# Side-chain changes in a minibinder against a tail fiber protein

The binder covers a largely hydrophobic surface of a tail fiber protein, formed by strands, neighboring loops and a helical stretch near the start of the chain. It is a helical minibinder of 94 residues. Nothing here has been made or tested: all structures and binding effects are computed.

Target sequence: MQVGTADKLVSLVGLISIFGKRTFTANDYIRIPDVPGGFIVQFGTATTLASGDTIVTFPIPFPNKVLGIHPSQNNSYTNGAWAAYASKSLSSFALSGWTNATTRIAISVDYFAVGY

Starting binder: DDFIKELKNPKVREAFRKEVANNLLDMIKQNDPGSYDIAKAFLEKAIKSADNKEERAKAKEAVSSSSKLSKKAKFFIRMFFFAAAILEKIIENS

Computed backbone of the complex, before any changes:
Amino acid sequence: MQVGTADKLVSLVGLISIFGKRTFTANDYIRIPDVPGGFIVQFGTATTLASGDTIVTFPIPFPNKVLGIHPSQNNSYTNGAWAAYASKSLSSFALSGWTNATTRIAISVDYFAVGY
Amino acid sequence: DDFIKELKNPKVREAFRKEVANNLLDMIKQNDPGSYDIAKAFLEKAIKSADNKEERAKAKEAVSSSSKLSKKAKFFIRMFFFAAAILEKIIENS
């Protein structure tokens, strides 16, 4: 068990590190390890609308599950604004921006999502 | 699915967290190179405290209150903490 576990651990650590670094685009993902079944972190930017939701499509679809999405507004807005999400799927989610409980606003939003 | 279960092993989990942090540092270097050295220091501390909830909370607060980190660098570092929290939840429930 311990010898087999140690060998497996070295193999898994090696797999996690097997792929070299690449240039990332503004809407992109990392998969660790970079093979099928790896843990995926995706990120990007989208603009919300004064009416209706913005559908944000992930750079790649999650194969199995979306575990969490974190939107963050990136505007300097003196009256305050926030981002929210809904309707998540393996390939997308609905993004919205708000200045109060009932009023939508168009803002720039950075997001990240994690899953596998 | 089997990889997620292997993350119960602390050494596999540490290697995973280091790789996440390295990718985030590459993103910071590409998008906000002036923040790289400061962000590296924060992420190294975050990795060391990732399995201790109290130390993780302290590290997260230090990032939030830093006047030396740009907004973009803070965003990438928050991504690390978010991924780490999700990972902890998966491990607890598996």
């Amino acid at each position: 068990m311990q010898v087999g576990t140690a060998d497996k651990l070295v193999s898994l650590v090696g797999l996690i590190s097997i792929f070299g670094k690449r240039t990332f685009t503004a809407n992109d993902y990392i998969r660790i390890p970079d093979v099928p079944g790896g843990f995926i972190v995706q990120f990007g930017t989208a603009t919300t609308l004064a009416s209706g939701d913005t559908i944000v499509t992930f750079p790649i679809p999650f194969p199995n599950k979306v575990l969490g999405i974190h939107p963050s507004q990136n505007n300097s807005y003196t009256n305050g604004a926030w981002a929210a999400y809904a309707s998540k799927s393996l390939s997308s989610f609905a993004l919205s921006g708000w200045t109060n409980a009932t009023t939508r606003i168009a803002i720039s939003v950075d997001y990240f999502a994690v899953g596998y | 699915d089997d990889f997620i279960k292997e993350l119960k092993n602390p050494k596999v989990r540490e290697a995973f967290r280091k790789e996440v942090a390295n990718n985030l540092l590459d993103m910071i270097k590409q998008n906000d190179p002036g923040s790289y050295d400061i962000a590296k220091a924060f992420l190294e501390k975050a990795i060391k405290s990732a399995d201790n909830k109290e130390e993780r909370a302290k590290a997260k607060e230090a990032v939030s209150s830093s006047s030396k980190l740009s907004k973009k660098a803070k965003f990438f570092i928050r991504m690390f903490f978010f991924a780490a929290a999700i990972l902890e939840k998966i491990i607890e429930n598996s």

Binder helices 1 and 2 meet the target's helical stretch and the region around its Phe24 and Ile32, while helix 5 lies across the strands. Each trial alters the parent sequence, the best design so far. Changed residues always belong to the binder, and their contact partners to the target.

## Alanine in place of Lys11, tyrosine in place of Gln30

Lys11 rests on target Leu9, and Gln30 hydrogen-bonds to the backbone of target Phe24. Relative to the parent sequence, these changes weaken the predicted interaction and are dropped. The variant cannot be placed reliably on the target, so the cause remains open.

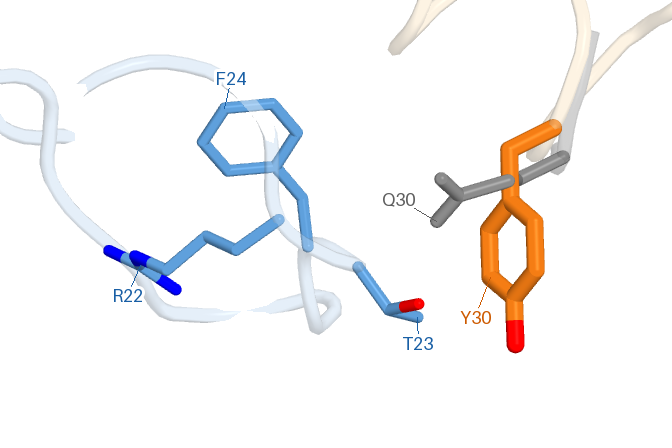
Tyrosine (orange) in place of Gln30 (gray), with target Arg22, Thr23 and Phe24 (blue). Throughout, dashed lines are the polar contacts of just the one model drawn; some don't hold up in repeat predictions, and the text doesn't count them.

## Arginine in place of Asn23, isoleucine in place of Leu87

Asn23 lies against target Phe24 and Ile30; Leu87 has no persistent partner. The computed verdict is a large gain, and both changes are kept. Arg23 retains those contacts and adds target Arg22, while Ile87 reaches target Phe39. The extra packing probably outweighs repulsion between the arginines, although neither change can be credited alone.

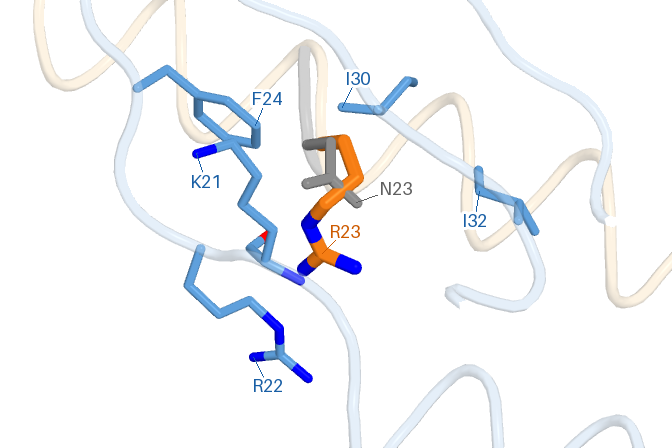
Arginine in place of Asn23, with target Arg22, Phe24 and Ile30.

## Leucine in place of Phe3, asparagine in place of Arg23, serine in place of Lys71

Phe3 touches target Pro33, Arg23 lies along Arg22, Phe24 and Ile30, and Lys71 grazes Asn74 and Asn75. This combination hurts predicted binding severely and is discarded. No dependable bound arrangement emerges. Undoing Arg23 may contribute, but the other changes could too.

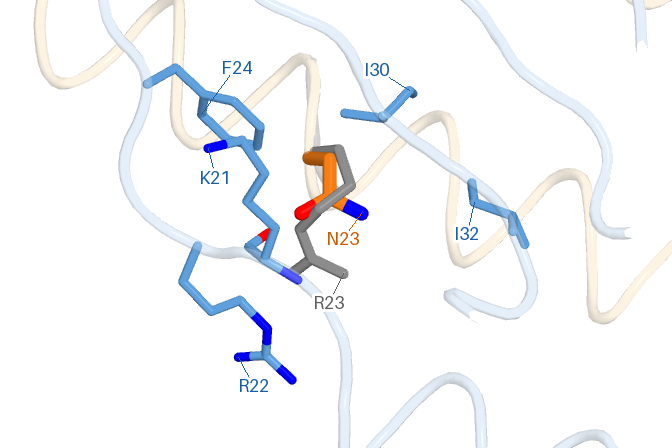
Asparagine in place of Arg23, overlaid on the earlier design's pose, with target Arg22, Phe24 and Ile30.

## Glutamate in place of Lys11, valine in place of Met27

Lys11 now lacks a regular partner, while Met27 contacts target Phe24, Ile30 and Phe43. The pair strengthens modelled binding and enters the parent sequence. Val27 keeps both phenylalanines, binder Leu24 picks up target Ile30, and binder Asp26 and Asn31 engage target Phe24. The smaller valine may let helix 2 settle closer, offsetting Glu11's proximity to the like-charged target Asp7.

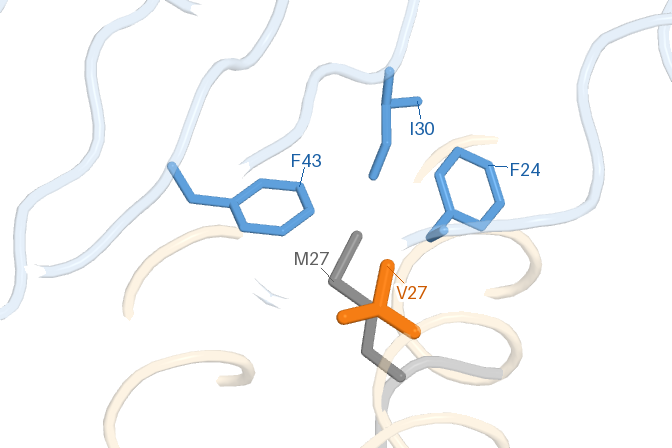
Valine in place of Met27, with target Phe24, Ile30 and Phe43.

## Serine in place of Asn31, valine in place of Phe82

Asn31 hydrogen-bonds to the target backbone at Phe24 and Ala26; Phe82 covers Gly68, His70, Phe112 and Val114. The variant is expected to bind about equally well and is not adopted. Ser31 loses the bonds, and Val82 retains only His70 and Phe112. The contacts do not explain this tolerance.

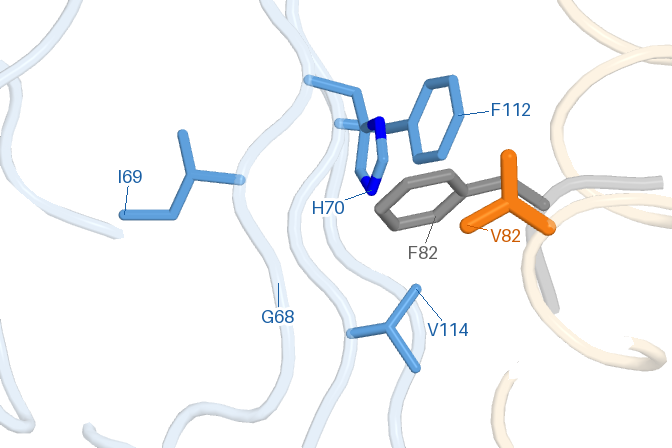
Valine in place of Phe82, with target Gly68, His70, Phe112 and Val114.

## Glutamate in place of Arg23, glycine in place of Ile87

Arg23 spans target Arg22, Phe24, Ile30 and Ile32, and Ile87 meets Phe39. Under these changes, predicted affinity falls sharply, and the parent sequence stands. Glu23 forms a salt bridge with Arg22 but otherwise touches only Ile30, while Gly87 loses Phe39. Charge pairing apparently cannot repay the lost packing, and glycine may also loosen helix 5.

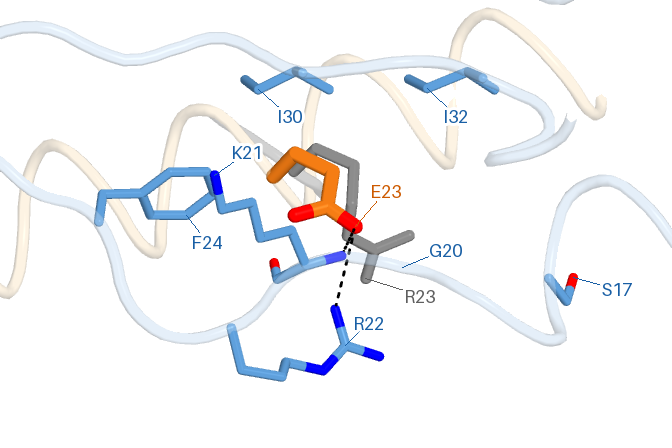
Glutamate in place of Arg23, with target Arg22, Phe24, Ile30 and Ile32.

## Glutamine in place of Glu11, valine in place of Ser49

Glu11 sits near target Asp7; Ser49, in helix 3, makes no lasting target contact. Relative to the parent sequence, the modelled interaction is stronger, and both changes carry forward. Gln11 rests on target Leu9, and Val49 remains off the interface. Less repulsion from Asp7 might help here, but an indirect effect of valine cannot be excluded.

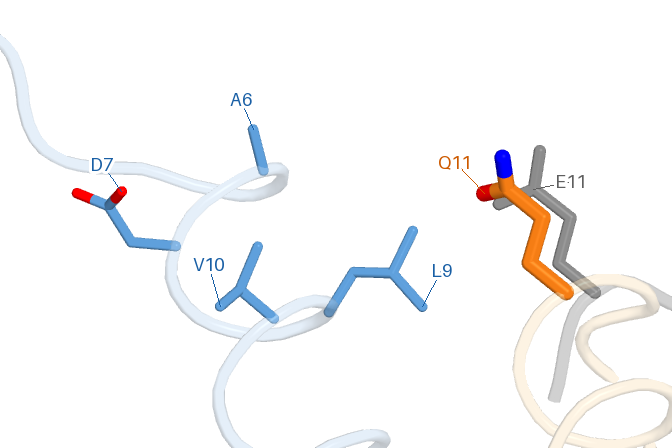
Glutamine in place of Glu11, with target Asp7 and Leu9.

## Alanine in place of Leu24, methionine in place of Gln30

Leu24 touches target Ile30. Gln30 contacts Thr23 and hydrogen-bonds to the backbone of Arg22 and Phe24. The computed verdict is a loss, so neither change stays. Ala24 loses its partner, and Met30 lies against Thr23 and Phe24 without the hydrogen bonds. Nonpolar contact seems a poor substitute at this loop, though the shortened residue 24 may share responsibility.

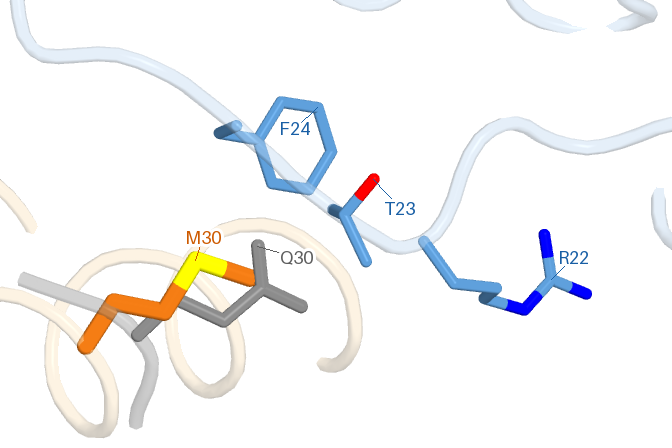
Methionine in place of Gln30, with target Arg22, Thr23 and Phe24.

## Valine in place of Glu19, valine in place of Phe76

Glu19 contacts target Ile16, Ser17 and Ile32 and forms a salt bridge with Arg22; Phe76 meets Phe43. These changes make little difference to predicted binding and are set aside. Val19 keeps Ser17 and Ile32, while Val76 loses Phe43. A salt bridge gained between binder Asp26 and target Arg22 may compensate.

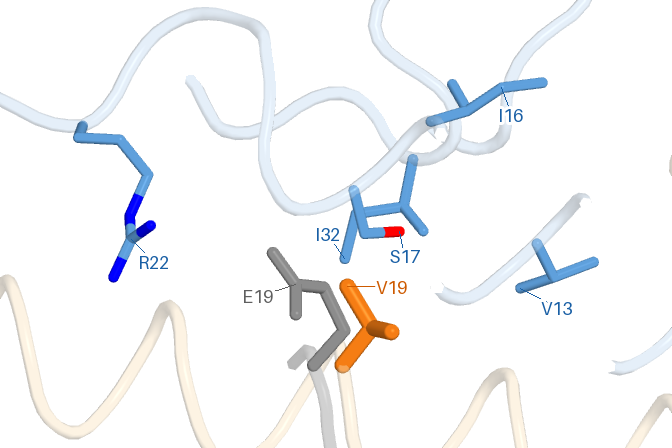
Valine in place of Glu19, with target Ile16, Ser17, Arg22 and Ile32.

## Glutamate in place of Gln11, leucine in place of Phe16, lysine in place of Arg78

Gln11 touches target Leu9, Phe16 contacts Ile32 and Phe39, and Arg78 hydrogen-bonds to Ser72. Together the changes strengthen modelled binding, and all are retained. Glu11 and Leu16 keep the same partners, while Lys78 only brushes target Phe112. Binder Val20 now reaches target Phe39, perhaps because leucine leaves more room. Glutamate's return suggests that position 11 need not be neutral.

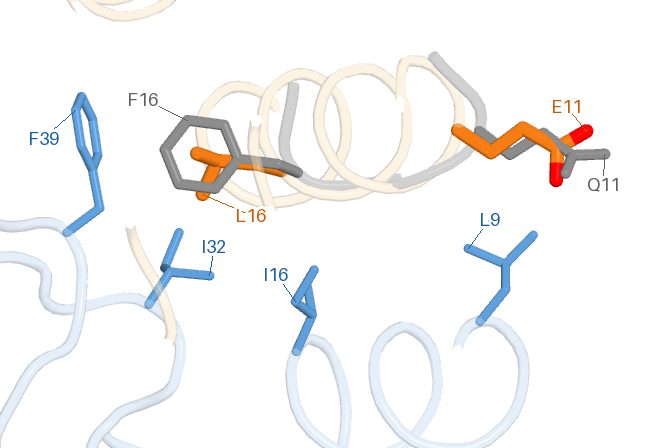
Leucine in place of Phe16 and glutamate in place of Gln11, with target Leu9, Ile32 and Phe39.

## Tyrosine in place of Glu6, arginine in place of Glu19

Glu6 pairs with target Lys8 and touches Leu12; Glu19 pairs with Arg22 and contacts Ile16, Ser17 and Ile32. The variant is predicted to be much less able to bind and is dropped. Tyr6 has no stable partner, and Arg19 keeps only Ile32. Losing both salt bridges while adding positive charge near target Arg22 is a plausible cause.

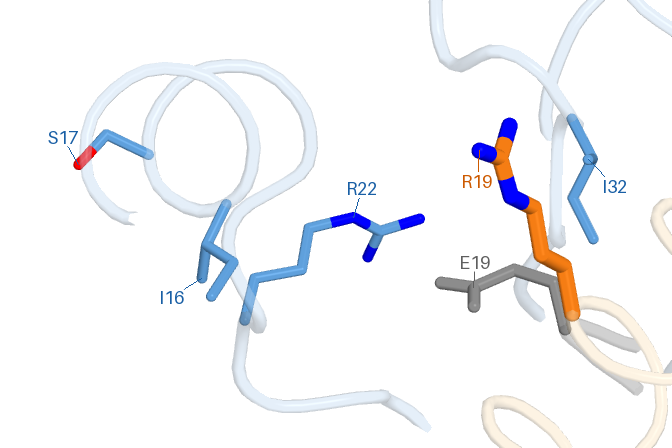
Arginine in place of Glu19, with target Ile16, Ser17, Arg22 and Ile32.

## Tyrosine in place of Glu6, arginine in place of Glu19, aspartate in place of Ile86

In the parent sequence, both glutamates hold their salt bridges, and Ile86 contacts target Leu67 and Val114. Under these changes, predicted affinity goes down, and none is kept. Tyr6 and Arg19 behave as before, while Asp86 trades Val114 for a hydrogen bond to target His70. That bond may explain why the loss is milder than in the preceding trial.

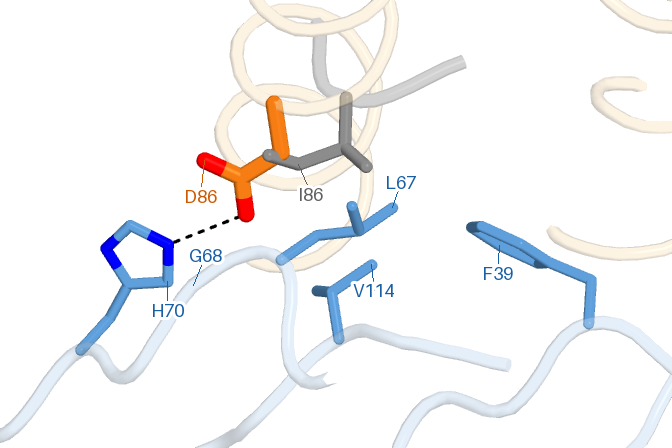
Aspartate in place of Ile86, with target Leu67, His70 and Val114.

## Arginine in place of Glu19, aspartate in place of Ile86

Glu19 and Ile86 start with the contacts just described, and Glu6 stays paired with target Lys8. Relative to the parent sequence, the computed interaction is weaker, so the pair is discarded. Arg19 again touches only Ile32, and Asp86 again bonds to His70. Keeping Glu6 does not rescue the design, which points toward Arg19, the change common to these three losses.

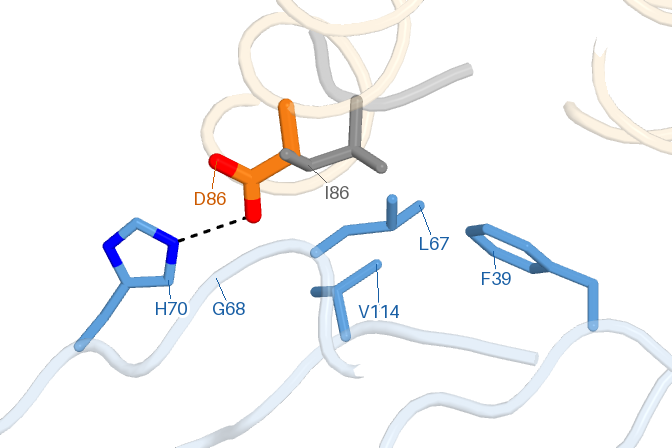
Aspartate in place of Ile86, with target Phe39, Leu67, His70 and Val114.

## Methionine in place of Leu24, tryptophan in place of Phe82

Leu24 rests on target Ile30, and Phe82 covers Gly68, His70, Phe112 and Val114. The predicted verdict is a loss, leaving the parent sequence unchanged. Met24 scarcely reaches Ile30, whereas Trp82 keeps every partner and adds Ile69. Looser packing at position 24 or crowding by the larger ring could be responsible.

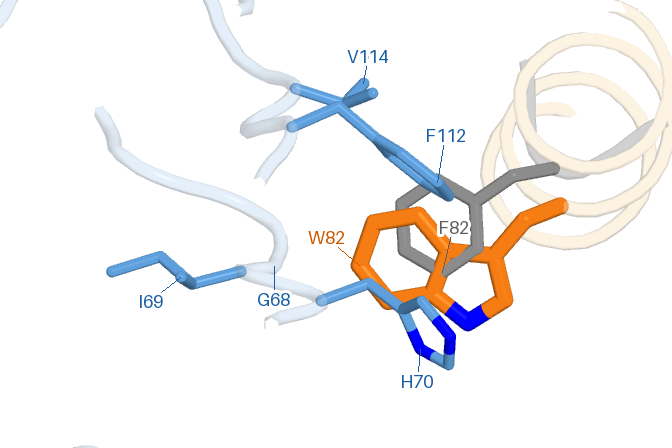
Tryptophan in place of Phe82, with target Gly68, Ile69, His70, Phe112 and Val114.

## Glutamine in place of Lys5, leucine in place of Asn31

Lys5 has no regular partner, and Asn31 hydrogen-bonds to the backbone of target Phe24. The changes barely affect modelled binding and are not adopted. Gln5 stays off the interface, while Leu31 exchanges the bond for contact with target Thr25. As with serine earlier, this bond appears dispensable.

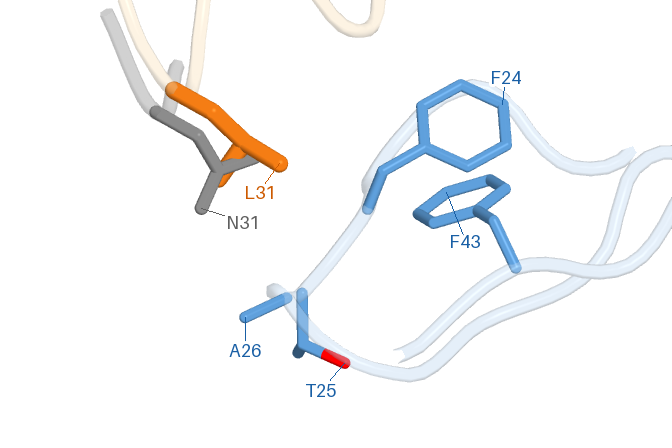
Leucine in place of Asn31, with target Phe24, Thr25 and Ala26.

## Tyrosine in place of Glu19, leucine in place of Phe76

Glu19 engages target Ile16, Ser17, Arg22 and Ile32, and Phe76 touches Phe43. The pair greatly weakens predicted binding and is dropped. Tyr19 keeps only Ile32, Leu76 loses Phe43, and binder Leu16, Val20 and Ala83 all lose target Phe39. Because valines at both changed positions are tolerated, tyrosine's bulk is the likelier cause.

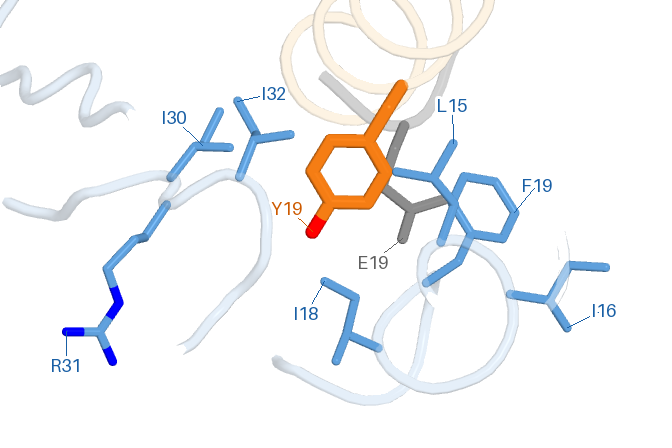
Tyrosine in place of Glu19, with target Ile16, Ile30 and Ile32.

## What the target wants from a binder

The best design is the parent sequence established when Leu16 enters. It differs from the start by Glu11, Leu16, Arg23, Val27, Val49, Lys78 and Ile87, and is predicted to bind far better, with a confidently modelled interface.

Final binder: DDFIKELKNPEVREALRKEVANRLLDVIKQNDPGSYDIAKAFLEKAIKVADNKEERAKAKEAVSSSSKLSKKAKFFIKMFFFAAAIIEKIIENS

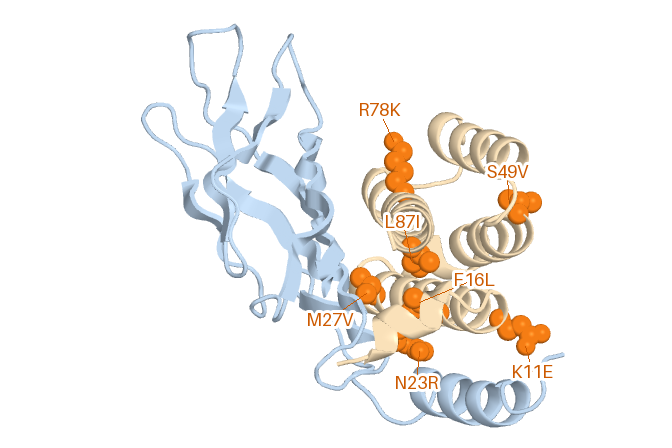
The final complex, with the target pale blue, the binder pale orange and side chains differing from the start as orange spheres.

The predictions favor hydrophobic packing from two helices. Binder Leu16, Val20, Ala83 and Ile87 converge on target Phe39, while binder Leu24 and Val27 cover target Ile30, Phe24 and Phe43. Binder Phe75, Met79, Phe82, Ile86 and Ile90 line the target strands, although Phe75, Met79 and Ile90 are never varied.

Around the target's Arg22 loop, the predictions favor a long side chain such as arginine at binder position 23, a backbone hydrogen-bond partner such as glutamine at 30, and glutamate or compact valine at 19. Binder positions 5, 11 and 31 appear more permissive. The changes to avoid, each seen only in combination, are arginine or tyrosine at 19, shorter residues at 23, replacements for Leu24 or Gln30, tryptophan at 82 and glycine at 87.